# Minibinder substitutions against a HigA2-like helix-turn-helix protein

Target sequence: MTQLEYDNIFEAITDDPIEAADLTLRSDLVNTLVAIFKERGWKNADIGAALDIPQSRVSELVRGKIAILSIQKLFGYLAVLGYRFKPSLDGNHHVVCRVEEKQKEAA

Starting minibinder sequence: NNIRIIRIPGLEAEVGESVKIRLNAGELRPKEGAELVVELFRMTNDISLTVNATEEELKIFREFLEEVKKRLQ

Here is the predicted structure of the unmutated complex.
């Protein structure tokens, strides 16, 4: 009888720690975006209009197809929604990430 | 007190702020287990895993992992 433990299931799926971190962050970003859409009451058409993407891309996003959704793209969607991420090293030598919420000026 | 327990053959998921999964590979149905895990990813990426398996049963666990990976693609 063998007992195996993984702190994060992506570590069981892949033995590459960079790939595991990538998949973990993709999953977190997708879940965040979907939570935002739900909070705003957006349907797929609203999401497509807000992000300026085709309905096929919206479908992939809301279904959580993380293997085909890059971190670059997911951060891009958050940026369109007004969320900017600013990683830094603080005065106590801790890596921190500030999240700023910005709204576009009315046209 | 916001902890829920979900059980299917060979898999117990304790769902709270994070998800803790215990697998008994000998009872596990890989496709059914993978479907549940993928659904839990919609709630959180903080999923830990404890697997109990004999050496022979490790191939069932590997099949389960392949099914999870396939569904994430």
């Amino acid at each position: 009888m063998t007992q195996l433990e993984y702190d994060n299931i992506f570590e069981a799926i892949t033995d590459d720690p960079i790939e595991a971190a990538d998949l973990t962050l993709r999953s977190d970003l997708v879940n965040t975006l979907v939570a935002i859409f739900k909070e705003r009451g957006w349907k797929n058409a609203d999401i497509g209009a807000a992000l300026d993407i085709p309905q096929s891309r919206v479908s992939e996003l809301v279904r959580g197809k993380i293997a085909i959704l890059s971190i670059q793209k997911l951060f891009g969607y958050l940026a369109v929604l007004g969320y900017r991420f600013k990683p830094s090293l603080d005065g106590n030598h801790h890596v921190v990430c500030r999240v700023e919420e910005k709204q576009k000026e009315a046209a | 007190n916001n902890i829920r327990i979900i059980r299917i053959p060979g898999l117990e998921a304790e769902v709270g702020e994070s998800v803790k999964i215990r697998l008994n590979a000998g009872e596990l149905r890989p496709k059914e287990g993978a479907e549940l895990v993928v659904e839990l990813f919609r709630m959180t990426n903080d999923i830990s895993l404890t697997v109990n398996a004999t050496e022979e049963e490790l191939k069932i666990f590997r099949e389960f992992l392949e099914e999870v990976k396939k569904r994430l693609q």

The target was a HigA2-like helix-turn-helix domain-containing protein from Hyphomicrobiales. The site comprised its N-terminal strand (Thr2 to Tyr6), the helical residues Ile9, Phe10, Ala12 and Ile13, a helix face from Thr24 to Asn31, and the stretch from Arg63 to Ile68. The 73-residue binder paired its fourth strand with the target's strand and laid its two helices against the neighbouring surface.

Nothing was tested at the bench, so all structures and effects on binding are model predictions. Each mutant was made from, and compared with, the incumbent, meaning the best design up to that point.

1. F41H, in the binder's first helix, was predicted to diminish binding sharply. Phe41 had rested against the target's Ile9 and Phe10, with a backbone hydrogen bond to its Asn31, whereas the mutant could not be placed reliably. Histidine was probably too polar for this hydrophobic patch.

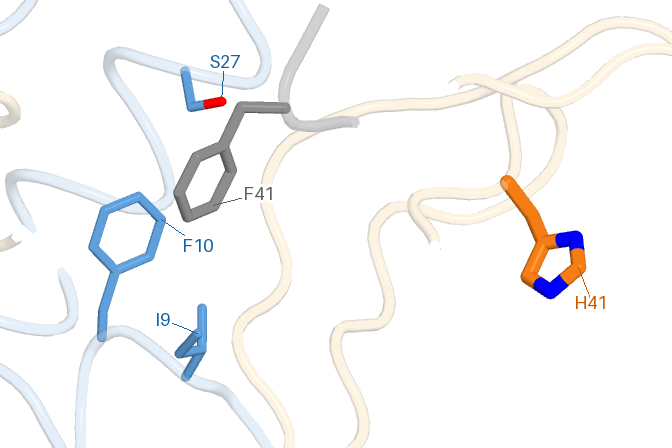
F41H laid onto the earlier pose, with the old side chain in gray, the new one in orange, and target Ile9, Phe10 and Ser27 in blue. These views use one predicted model apiece and draw its polar contacts as dashes; only those that persist from model to model count as bonds in the text.

2. F61G, in the second helix, left predicted binding about the same. The ring had covered the target's Leu4 and Tyr6, and glycine made no lasting contact. That packing appeared dispensable here, but without a gain the starting design remained the incumbent.

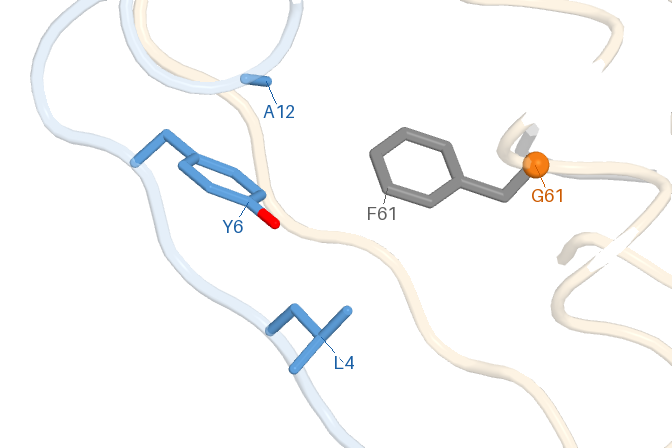
F61G with target Leu4, Tyr6 and Ala12.

3. T50Y, in the fourth strand, made little difference to predicted binding. Threonine had touched the target's Gln3, while tyrosine also hydrogen-bonded to it and reached Glu5. Even with further contacts from binder Arg42 and Val51, the added interactions brought no advantage, and the substitution was not kept.

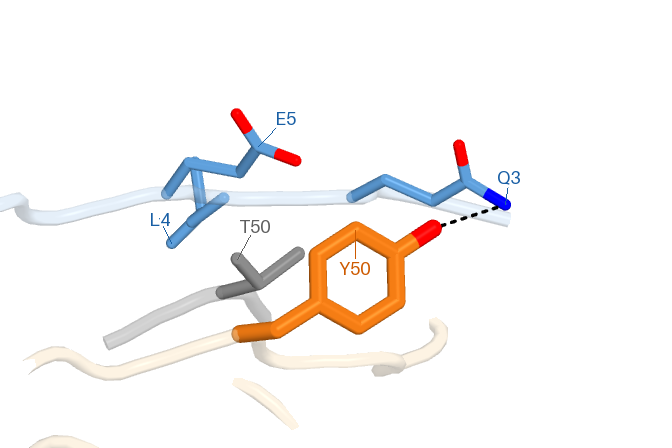
T50Y beside target Gln3, Leu4 and Glu5.

4. L65V, in the second helix, was predicted to boost binding greatly. Leucine had pressed on the target's Ala12, whereas valine only grazed Ala12 and Ile13. New backbone hydrogen bonds joined binder Arg71 to target Lys65 and binder Leu72 to target Ile66, so the shorter side chain may have let the end of the helix settle better. This mutant became the incumbent.

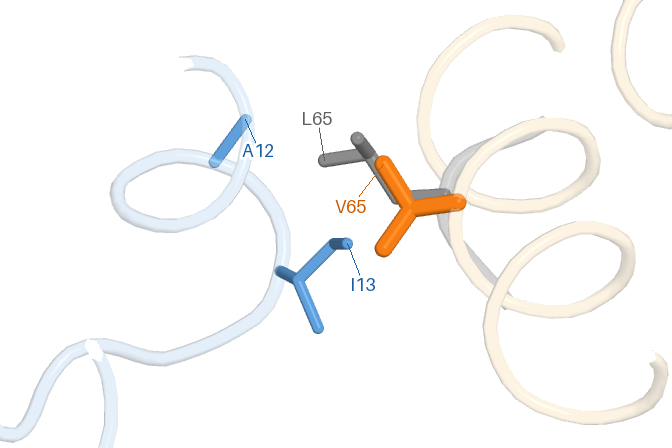
L65V with target Ala12 and Ile13.

5. F41V and F61A, one in each helix, were together predicted to diminish binding severely. Phe41 had met the target's Ile9 and Phe10, and Phe61 its Leu4 and Tyr6. Without them, no dependable complex emerged. The earlier tolerance of glycine at 61 cast suspicion on Val41, although neither substitution was tested alone.

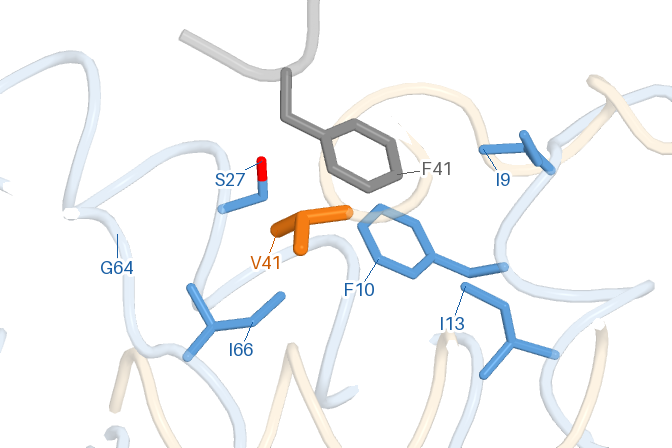
F41V laid onto the earlier pose, among target Ile9, Phe10, Ile13 and Ile66.

6. R22N in the third strand, with A53V in the fourth, was predicted to diminish binding greatly. Asn22 lost arginine's faint contact with target Gln3. Val53 kept the backbone pairing with target Thr2 and added packing against its Leu4, while binder Val65 settled against target Ile13. These contacts did not explain the loss.

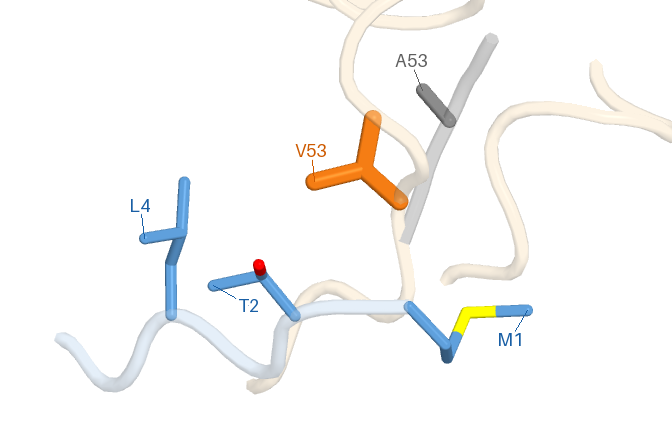
A53V beside target Met1, Thr2 and Leu4.

7. R22T had no appreciable effect on predicted binding and was not retained. Threonine, like asparagine, gave up the glancing contact with target Gln3. Arginine therefore seemed unnecessary, which pointed to A53V in the previous mutant without excluding a problem specific to Asn22.

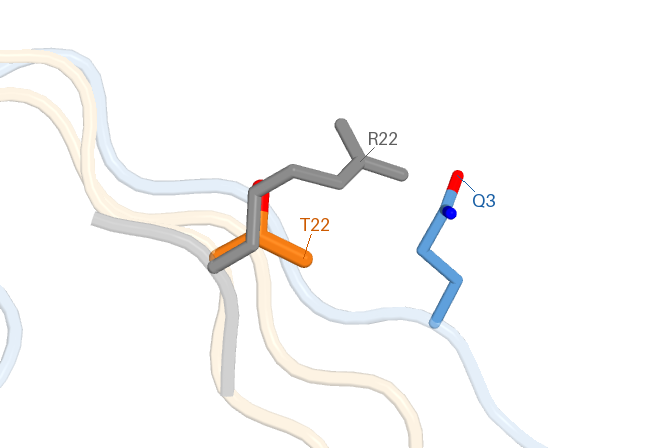
R22T with target Gln3.

8. N45S, in the loop before the fourth strand, was predicted to boost binding. Asparagine had touched the target's Ser27 and hydrogen-bonded to its Asp28 and the backbone of its Thr24. Of these, serine kept only the bond to Asp28. A small hydroxyl side chain may have met that carboxylate with less crowding. Ser45 joined Val65 in the incumbent.

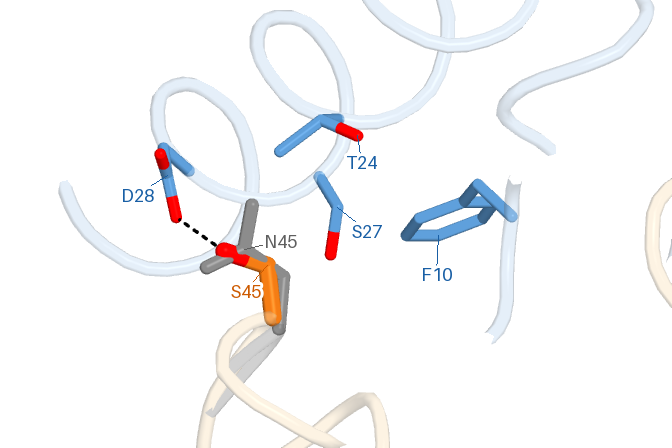
N45S with target Thr24, Ser27 and Asp28.

9. L72V and Q73R, at the binder's C-terminus, were predicted to diminish binding markedly. The old residues had made backbone hydrogen bonds to the target's Lys65, Ile66 and Ala67. These vanished, with Val72 lying against target Leu23 and Ile66 and Arg73 forming a salt bridge to target Glu19. Contacts also shifted around binder Phe41, suggesting a changed pose in which the salt bridge could not repay the lost bonds.

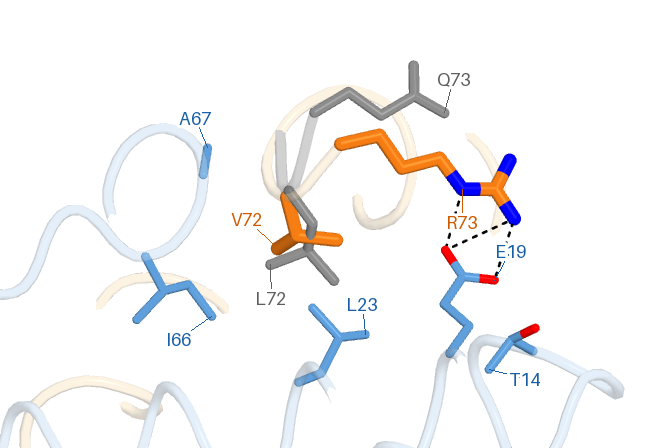
L72V and Q73R, with the old binder laid onto the new pose, near target Glu19, Leu23, Ile66 and Ala67.

10. F41N was predicted to diminish binding steeply. With an amide replacing the ring that had lain against target Ile9 and Phe10, the model found no convincing arrangement of the two chains. As with histidine, a polar group seemed a poor partner for these residues.

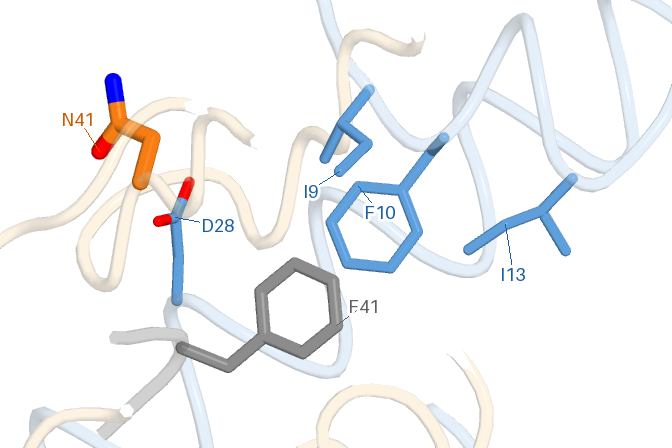
F41N laid onto the earlier pose, with target Ile9, Phe10, Ile13 and Asp28.

11. F41L and R42K, neighbours in the first helix, were predicted to boost binding. Leu41 retained the contact with target Phe10 and the backbone bond to its Asn31, though not the packing on Ile9. Lys42 brushed target Asn31 and Arg63, a smaller area than arginine had skimmed. Binder Val51 gained contact with target Leu4, while binder Leu49 left target Ile9. Position 41 evidently did not need a ring, but neither substitution could be credited alone. Both entered the incumbent.

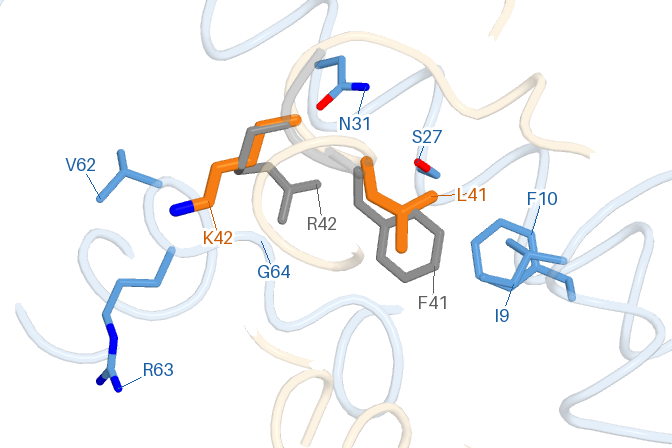
F41L and R42K with target Ile9, Phe10, Asn31 and Arg63.

12. L72Y, at the end of the second helix, was predicted to diminish binding. Tyrosine preserved leucine's backbone bonds to target Ile66 and Ala67 and extended its packing from Ile66 to Ile13, Leu23 and Ala67. However, binder Val51 lost target Leu4, and binder Arg71 lost its bond to target Lys65. Those losses, or a hydroxyl among hydrophobic residues, may have outweighed the extra packing.

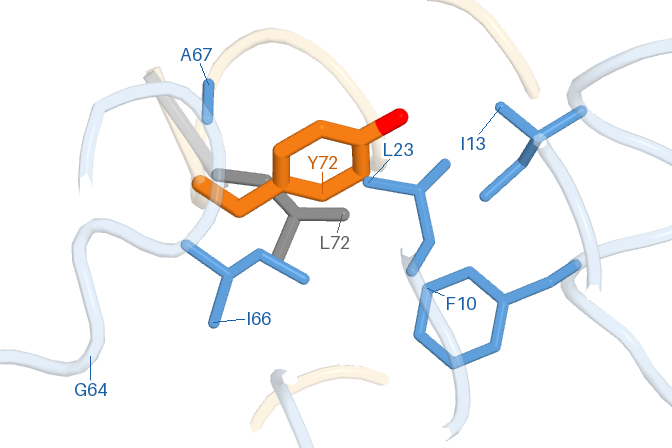
L72Y among target Ile13, Leu23, Ile66 and Ala67.

13. L41N with A53F was predicted to diminish binding heavily. Leu41 had lain against target Phe10 and Ala53 had paired with target Thr2, but the mutant had no trustworthy placement. Asparagine at 41 had already been damaging alone, so the part played by Phe53 could not be judged.

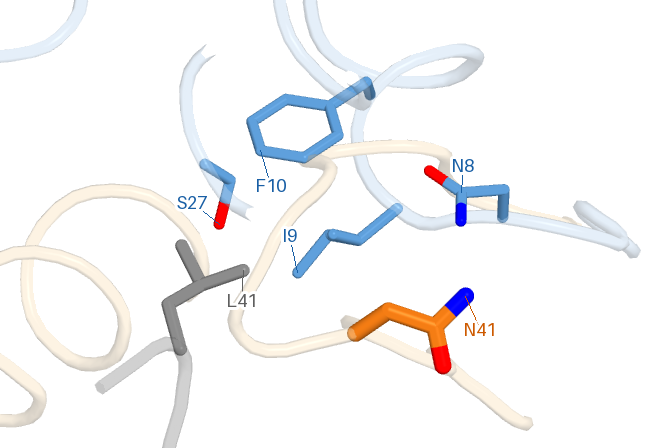
L41N laid onto the earlier pose, near target Asn8, Ile9, Phe10 and Ser27.

14. T50I and N52E, both in the fourth strand, left predicted binding essentially level. Ile50 reached the target's Glu5 as well as Gln3. Glu52 lost asparagine's hydrogen bond to Gln3 and only skimmed the target's first three residues. Either both changes mattered little or they offset each other, and the incumbent stood.

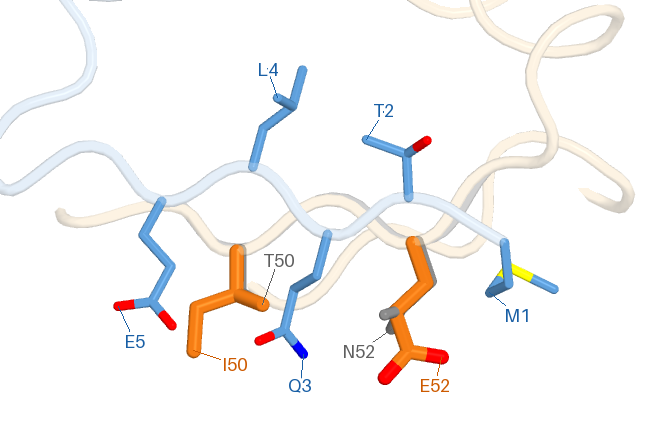
T50I and N52E along target Met1 to Glu5.

15. A25P, in a binder loop, was predicted to be neutral for binding. Neither alanine nor proline made sustained contact with the target. The loop apparently accepted proline's restricted backbone, but the substitution was not carried forward.

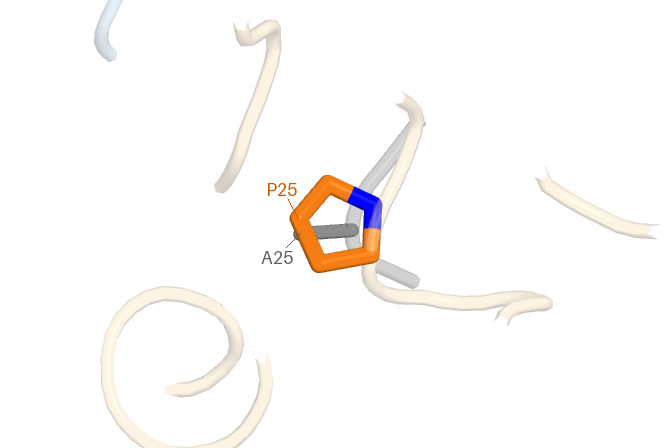
A25P, with no target residue near enough to be drawn.

16. L72F produced no clear change in predicted binding and was not kept. Phenylalanine held the backbone bonds to target Ile66 and Ala67 and touched its Phe10 and Ile13 as well as Ile66, while binder Gln73 lost its bond to target Lys65. Since a ring was tolerated, tyrosine's hydroxyl became a likelier cause of the earlier loss than its bulk.

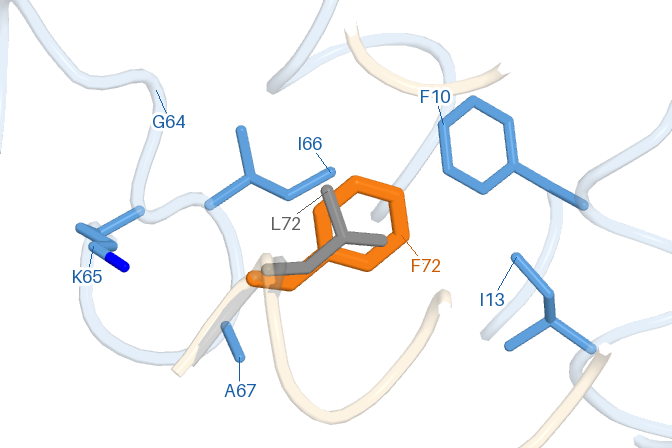
L72F with target Phe10, Ile13, Lys65, Ile66 and Ala67.

17. S45K with Q73D was predicted to diminish binding drastically. In the incumbent, Ser45 had hydrogen-bonded to target Asp28 and made a backbone bond to target Asn8, and Gln73 had made one to target Lys65. The mutant gave no reliable complex. Lysine may have been too long for the space despite its complementary charge, but Asp73 could equally have been responsible.

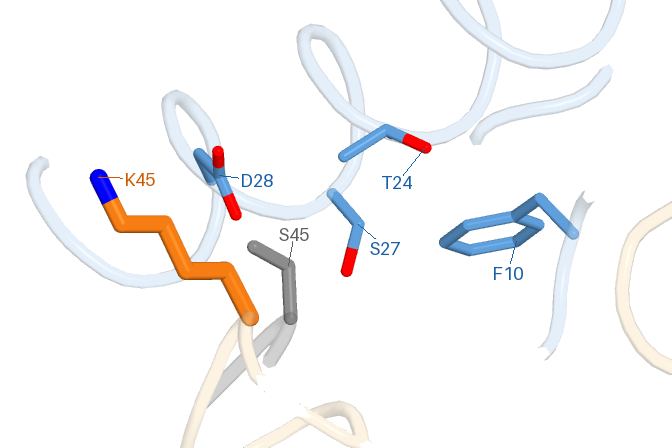
S45K with target Phe10, Thr24, Ser27 and Asp28.

18. V51G, in the fourth strand, left predicted binding much as it was. Glycine kept the backbone pairing with target Leu4 but lost valine's packing against it. Binder Leu49 and Thr50 also lost contacts, while binder Asn52, Thr54 and Leu58 gained others at the target's Met1 and Thr2, perhaps in compensation. The incumbent was retained.

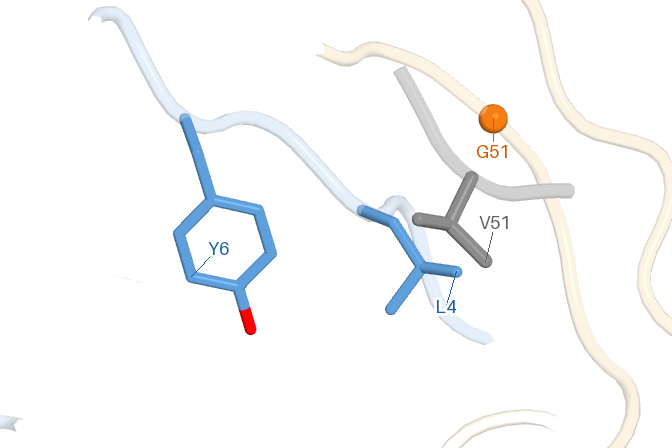
V51G beside target Leu4 and Tyr6.

The best design overall was mutant 11, carrying F41L, R42K, N45S and L65V. It was predicted to bind far better than the starting design, and its interface was modelled with confidence.

Final sequence: NNIRIIRIPGLEAEVGESVKIRLNAGELRPKEGAELVVELLKMTSDISLTVNATEEELKIFREFVEEVKKRLQ

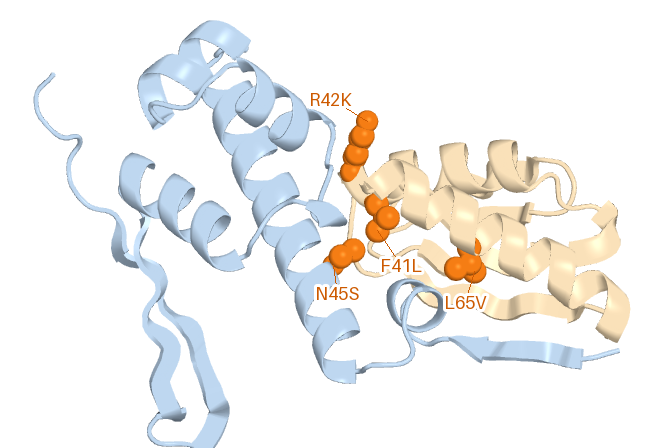
The final complex, with the target in pale blue, the binder in pale orange, and side chains that differ from the start as orange spheres.

The predictions favored a binder held by backbone hydrogen bonds in two places. Binder residues 47, 49, 51 and 53 paired with the target's N-terminal segment, and residues 71 to 73 met its Lys65 to Ala67. Hydrophobic contacts completed the interface, including binder Val37 and Ile47 on target Ile9. Position 41, facing target Phe10, called for a sizeable nonpolar side chain, either phenylalanine or leucine, the latter tested only alongside Lys42. Smaller residues were preferred at two other binder positions: valine over leucine at 65, beside target Ala12 and Ile13, and serine over asparagine at 45, facing target Asp28. Position 72 suited leucine or phenylalanine, while positions 22, 25, 50, 51, 52 and 61 each tolerated at least one substitution without benefit.

The predictions argued against polar residues at binder position 41 and tyrosine at 72. They also disfavored F41V with F61A, R22N with A53V, L72V with Q73R, and S45K with Q73D, although blame within those pairs remained uncertain. Added contacts alone were a poor guide, and the favored designs combined compact side chains with hydrophobic cover for target Phe10 and intact backbone hydrogen bonds.